Engineer: The target is an ATPase from Campylobacter, possibly a single domain of it: MNENDLLALFSKARLSGYLNHDEHRQNILLIGDIAPKLGIIEIVTRNKVAKALNITDDIFISRQTLGYWVELLNTHCIQNKIVNFKDIDFLKYSKFNKKHKWLNFEKTSITFSLIRTIRNRAFHFENLYKLNENSTPRLSTKLHGQIIGIEPNNINAFLDDILTSFDDKILEYLKGGG

The starting binder is this minibinder: HHDDDDDIKRRFLRLLEARLEFIKQLLREARNADDDDDDDDDDDDREAYRAYIERAIDAVEAAIRFLENQ

In silico complex, binder last:
């Protein structure tokens, strides 16, 4: 596929968001790789929040996106009812993250903010590899004055650790083991 | 047939009041769970969570007072 073909299919505006065409291709492949993990996170989160808030209208539940459920869990203070993220260590996902004692309800809010950012970029096919000008992660959030980021090479590890925190058998299920 | 602005305000106020009642019940449940818990490692985390819930209650109450003054 030559340069003119790529420009015709994807536009210069889209392609200009990448270092090169290989990064554009790699981003598409990364989105495909993480999409099942994001899907399970959304389904499990929806079910847990709906149960904690006693929301039982299945049609209503199925129409809402992850952002709705994350808003509800934060505004109803039910982070500790949804999941225990005690084993999540943000130092694992970026060298720019600083050591900080995060309580579970704070870790949960940070984690879901990062999941929303990853999910929104992935499902709009935006560049997950893009960094800030100072080389810090663009996939980031802020709580209590601290910036917490996920380096692109650590997105899969981050999502795997979230799935494991929900249930350590989910990754086996994804591989077909159940 | 009602003024849409007044109807929207009443709906939002009812939403905030329902949220406040839920969060207050959550705080009561969090306080009652302490009776049977002998794990000292979690005490500071539970106190911080209850304080977070208390701050959320204060914020919702302030939002209700602000809306009532509109």
């Amino acid at each position: 596929m030559n340069e003119n073909d790529l420009l015709a299919l994807f536009s210069k505006a889209r392609l200009s968001g990448y270092l090169n065409h290989d990064e554009h291709r790699q981003n598409i492949l990364l989105i495909g790789d993480i999409a099942p993990k994001l899907g399970i996170i959304e389904i499990v989160t929806r079910n847990k929040v709906a149960k904690a808030l006693n929301i039982t209208d299945d049609i209503f539940i199925s129409r809402q996106t992850l952002g709705y459920w994350v808003e509800l869990l934060n505004t109803h203070c039910i982070q500790n009812k949804i999941v225990n993220f005690k084993d999540i260590d943000f130092l694992k996902y970026s060298k720019f993250n600083k050591k900080h004692k995060w309580l579970n309800f704070e870790k949960t809010s940070i984690t879901f903010s990062l999941i929303r950012t990853i999910r929104n970029r992935a499902f709009h096919f935006e560049n997950l590899y893009k960094l800030n000008e100072n080389s810090t992660p663009r996939l980031s959030t802020k709580l209590h004055g601290q910036i917490i980021g996920i380096e692109p090479n650590n997105i899969n590890a981050f999502l795997d650790d979230i799935l494991t925190s929900f249930d350590d058998k989910i990754l086996e299920y994804l591989k077909g083991g159940g | 047939h009602h003024d849409d602005d007044d109807d929207i305000k009443r709906r939002f106020l009812r939403l905030l009041e329902a949220r406040l009642e839920f969060i207050k019940q959550l705080l009561r449940e969090a306080r009652n769970a302490d009776d049977d818990d002998d794990d000292d490692d979690d005490d500071d985390d539970r106190e911080a969570y209850r304080a977070y819930i208390e701050r959320a209650i204060d914020a919702v109450e302030a939002a209700i007072r602000f809306l009532e003054n509109q």

Analyst: Nothing here is measured in a lab; the structures and outcomes are all computed predictions.

Engineer: Would Y49T, in the binder's second helix, count as an affinity-maturing mutation?

Analyst: No, it erodes predicted affinity. Y49 hydrogen-bonds to the backbone of target C77 and packs against target N80 and F105. Threonine is probably too short to do either, and the design has no reliable pose.

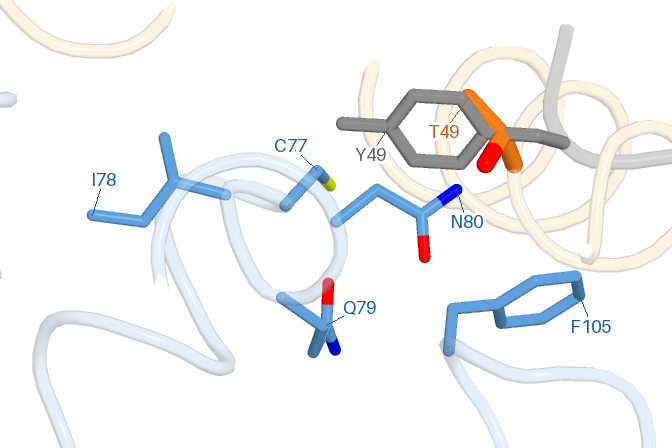
Y49T overlaid on the parent's pose near target C77, N80 and F105, with the old side chain gray, the new one orange and target residues blue. Only one of the repeated predictions is pictured each time, with dashes for its possible hydrogen bonds; the text counts only contacts that most of the models share.

Engineer: Could A48G, next door, give a tighter hold?

Analyst: Yes, a much tighter predicted hold, and this becomes the parent sequence. Both alanine and glycine only graze target L103 and F105. Elsewhere, binder R19 gains packing on target T75, binder D44 a salt bridge to target K101, and binder D45 a hydrogen bond to target N104's backbone. Losing the methyl may let the helix settle better.

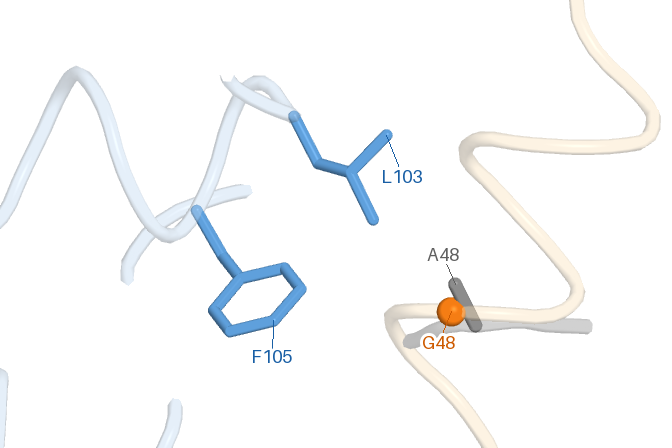
A48G beside target L103 and F105.

Engineer: Summarise the binding consequence of R19A, in the first helix.

Analyst: Greatly reduced binding is predicted. The long arginine lies against target T75 and H76, which alanine presumably cannot cover, and no dependable pose emerges.

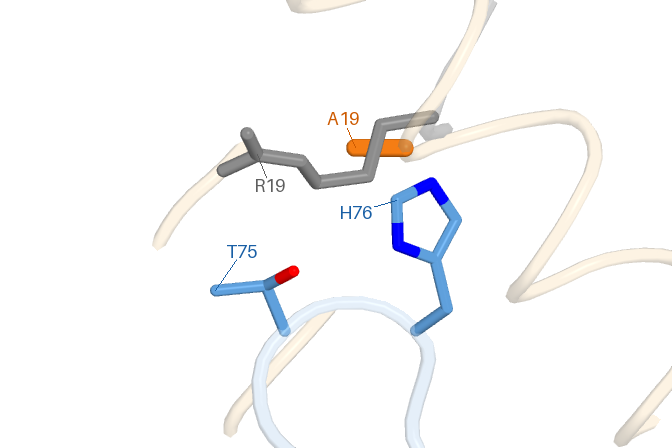
R19A overlaid on the parent's pose near target T75 and H76.

Engineer: Tell me what D45M with G48V does to affinity.

Analyst: It lowers predicted affinity sharply and leaves the pose uncertain. In the parent, D45 contacts target L103 and hydrogen-bonds to target N104's backbone. Methionine gives up the carboxylate, while valine adds bulk where even alanine scored below glycine. Either could be responsible.

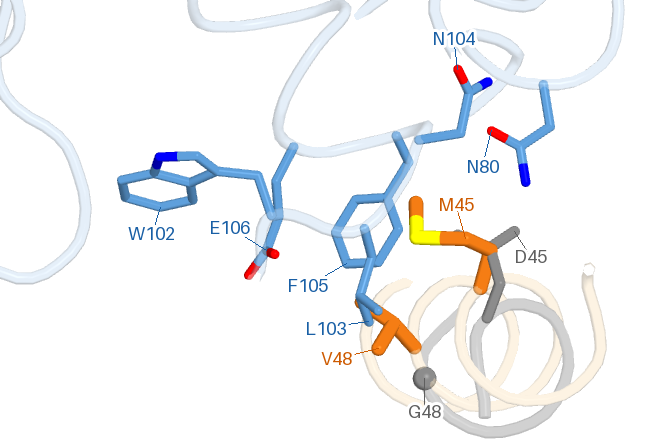
D45M and G48V overlaid on the parent's pose near target L103, N104 and F105.

Engineer: True or false: F22Q with E29K, both in the first helix, would outperform the parent sequence.

Analyst: False, it is predicted to fall far short, with no convincing pose. Glutamine puts a polar group where F22 nestles against target L53, H76 and I78. Lysine puts a positive charge near target K81, which E29 brushes. Their effects cannot be separated.

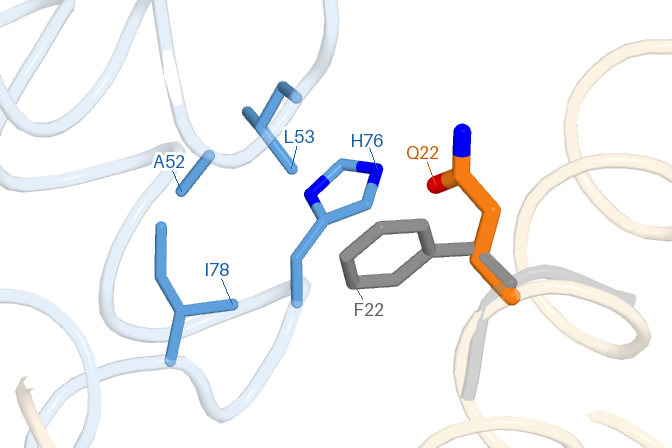
F22Q overlaid on the parent's pose near target L53, H76 and I78.

Engineer: Would I23V, also in the first helix, mature affinity?

Analyst: No, computed affinity declines. Valine still packs on target H76, but binder R19 loses its contact with that histidine. Isoleucine's extra carbon may support the surrounding packing.

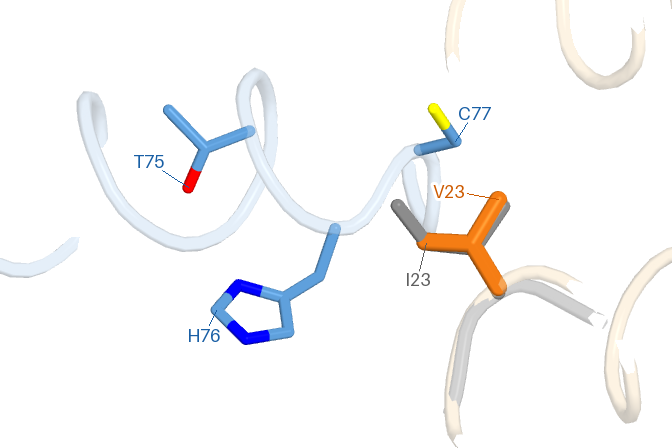
I23V beside target T75, H76 and C77.

Engineer: Could Y49F tighten the hold?

Analyst: No, the predicted hold is far looser, and the pose is unresolved. Phenylalanine keeps the ring but lacks the hydroxyl that likely bonds to target C77's backbone. Taken with threonine, this suggests the position needs both reach and a hydroxyl.

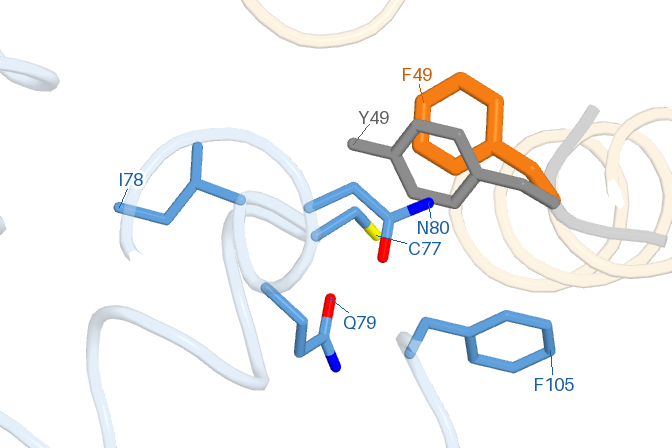
Y49F overlaid on the parent's pose near target C77, N80 and F105.

Engineer: Summarise the effect of combining R19A, N32A and D45E.

Analyst: Modelled binding is greatly reduced, without a trustworthy pose. R19A alone already does that, probably by uncovering target T75 and H76. We therefore learn little about N32, which has no stable target contact, or about lengthening D45 beside target L103 and N104.

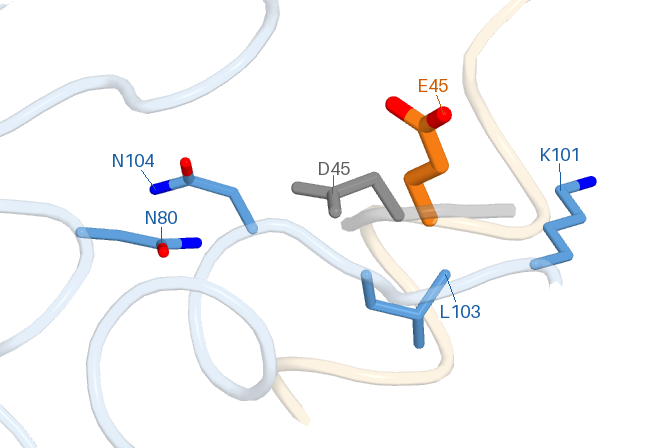
D45E overlaid on the parent's pose near target L103 and N104.

Engineer: What do D44E, D45E and I53L, all in the second helix, do to affinity?

Analyst: They raise predicted affinity, and all three enter the parent sequence. E44 keeps the salt bridge to target K101 and now packs against it too. E45 retains its contacts and adds packing on target N104. Binder L53 rests on target C77, which isoleucine only skimmed, though binder Y49 loses target N80. Better reach may explain the gain, but no single mutation can be credited.

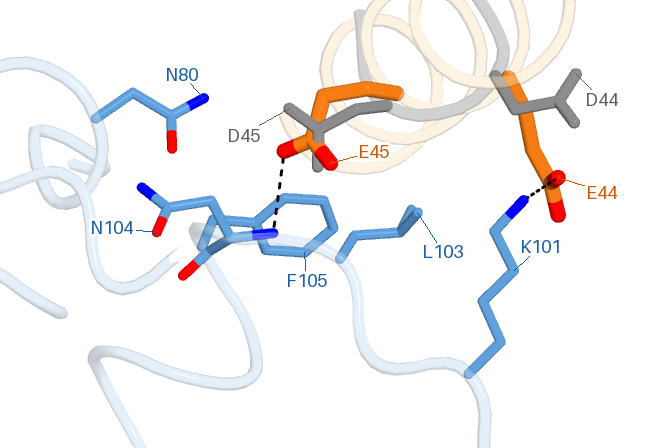
D44E and D45E near target K101, L103 and N104.

Engineer: True or false: Y52Q, in the same helix, would beat the parent sequence.

Analyst: False, it is predicted to do much worse. Glutamine still touches target C77 and F105, but loses tyrosine's packing on target Q79 and its hydrogen bonds to Q79 and target N74's backbone. Binder I23 and E44 also lose packing. A flexible amide seems a poor substitute for a rigid ring with a hydroxyl.

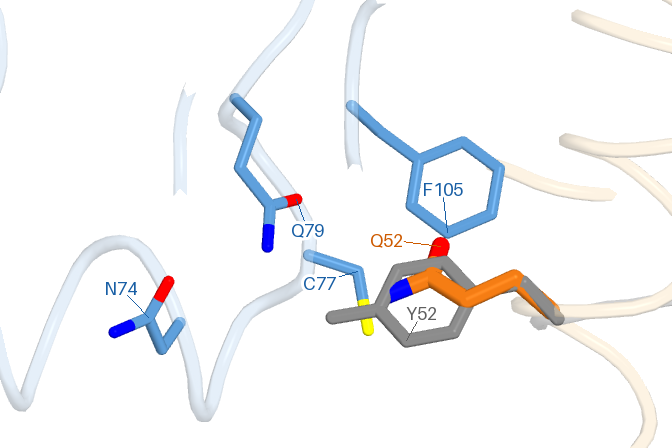
Y52Q among target N74, C77, Q79 and F105.

Engineer: Would R19A, N32A and E47R together mature affinity?

Analyst: No, predicted affinity drops steeply, and the binder cannot be placed reliably. Neither N32 nor E47 has a lasting target contact, so losing R19 from target T75 and H76 is the likeliest cause.

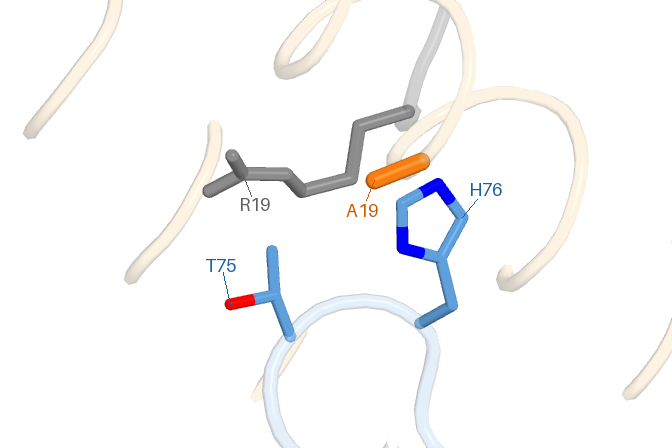
R19A near target T75 and H76.

Engineer: Could E29M with Y49F give a firmer hold?

Analyst: No, a far weaker hold is predicted, with no settled pose. Methionine removes a negative charge near target K81, while phenylalanine again lacks the hydroxyl for target C77. Given the earlier design, Y49F alone could account for this.

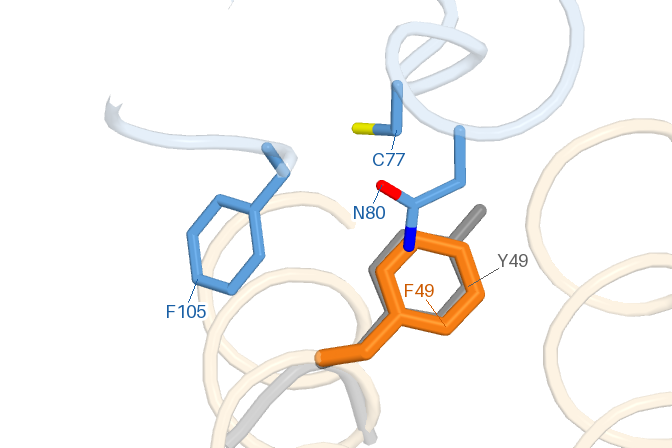
Y49F overlaid on the parent's pose near target C77, N80 and F105.

Engineer: Summarise the consequence of V60H, further along the second helix.

Analyst: Predicted binding is essentially unaltered, so the parent keeps valine, which makes no regular target contact. Histidine just reaches target T75, and binder Y49 regains target N80, apparently too little to matter.

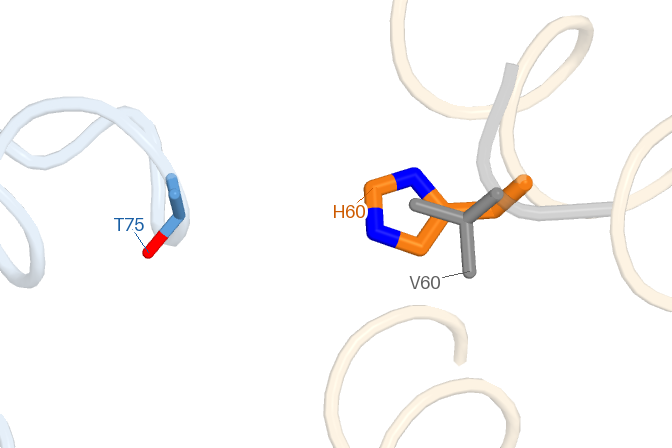
V60H near target T75.

Engineer: Tell me what R19A alone does to affinity in this parent.

Analyst: It lowers predicted affinity steeply, again leaving no credible pose. The longer side chains on the second helix apparently cannot make up for arginine's contacts with target T75 and H76.

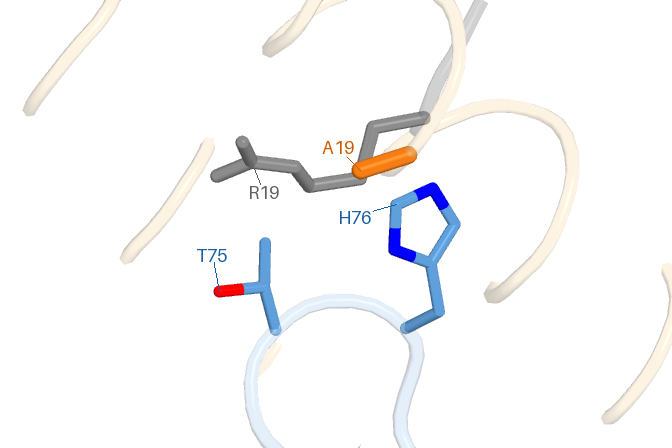
R19A beside target T75 and H76.

Engineer: True or false: D41W, in the loop, with E44S would outperform the parent sequence.

Analyst: True, it is predicted to, and becomes the new parent. D41 has no consistent target contact, whereas tryptophan spreads across target N80, N84 and N104. S44 gives up the salt bridge, only grazing target K101 and L103. Binder Y49 regains target N80, while binder Y52 loses its bond to target N74. The broad ring plausibly outweighs the losses, though neither mutation is isolated.

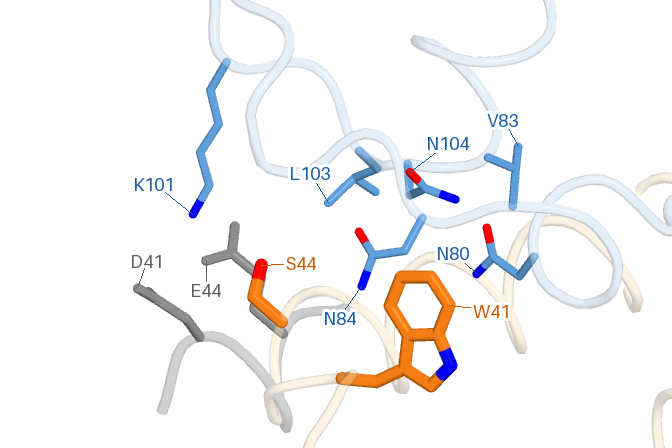
D41W and E44S near target N80, N84, K101 and N104, with the old binder overlaid on the new pose.

Engineer: Would I23V with W41E mature affinity?

Analyst: No, predicted affinity erodes severely. V23 keeps target H76 and C77, but E41 loses all of tryptophan's contacts. Binder E45 and Y49 lose packing on target N104 and N80 respectively, though binder Y52 recovers its bond to target N74. Losing the ring probably matters, but I23V also hurts on its own in an earlier parent.

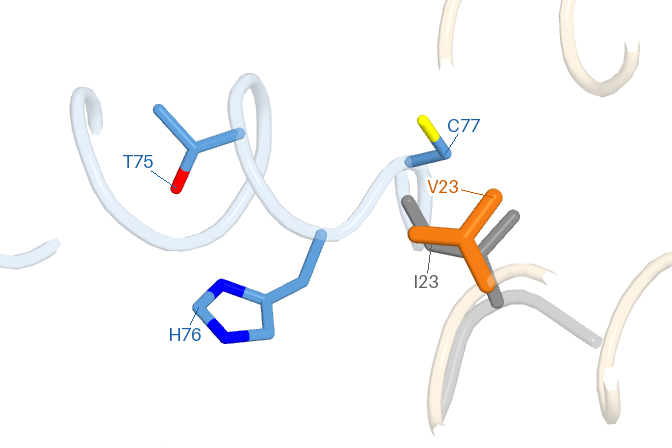
I23V next to target T75, H76 and C77.

Engineer: Could R19A, D34A and S44E tighten the hold?

Analyst: No, the modelled hold is much looser, and the pose shifts. E44 restores the salt bridge to target K101 and packs on target L103, while loop position 34 stays clear of the target. A19 touches target H76 in place of T75, and binder Y49 loses target N80. Given its earlier results, R19A is the main suspect.

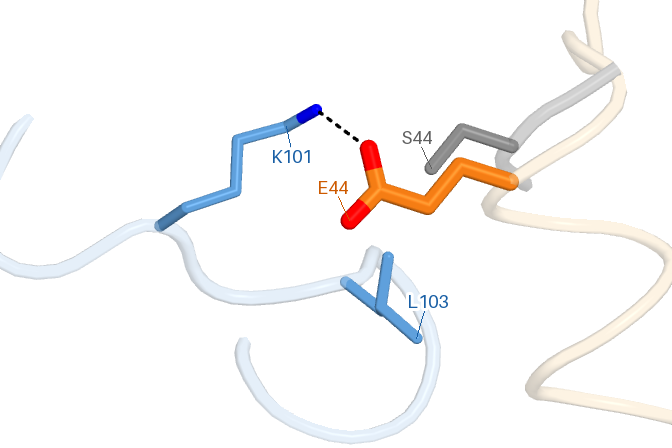
S44E near target K101 and L103.

Engineer: Which design is best overall?

Analyst: The one carrying D41W, D44S, D45E, A48G and I53L relative to the start. Its predicted binding is far better, and its modelled interface is confident.

Its sequence is: HHDDDDDIKRRFLRLLEARLEFIKQLLREARNADDDDDDDWDDSEREGYRAYLERAIDAVEAAIRFLENQ

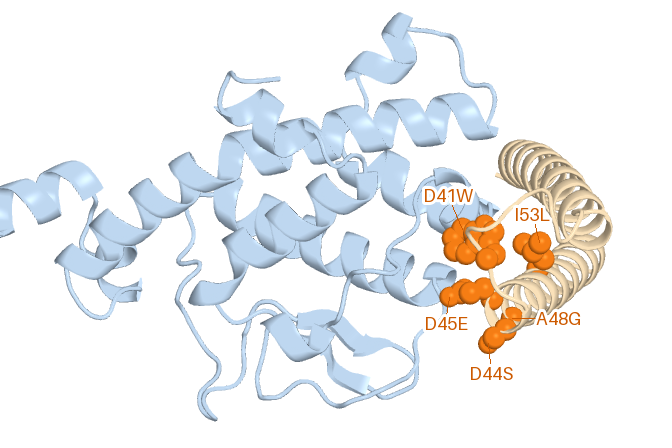
The final complex, with the target pale blue, the binder pale orange and side chains that differ from the start as orange spheres.

Engineer: What does this target want from a binder?

Analyst: On the binder's first helix, the predictions favor arginine at 19 against target T75, and isoleucine at 23 against target H76 and C77. Binder F22 covers target L53, H76 and I78, binder L26 packs on target C77 and K81, and binder E29 pairs with that lysine, though none of these three is varied alone.

On the second helix, they favor tyrosines at 49 and 52, which pack on target F105 and hydrogen-bond to target C77's backbone and Q79 respectively, and glycine at 48. With less certainty, since these arrive in combinations, they favor glutamate at 45 by target L103 and N104, leucine at 53 on target C77, and tryptophan at loop position 41 over the target's asparagines. The salt bridge from binder position 44 appears dispensable in that setting.

They argue against trimming binder R19 or I23, replacing either tyrosine, or adding bulk at 48.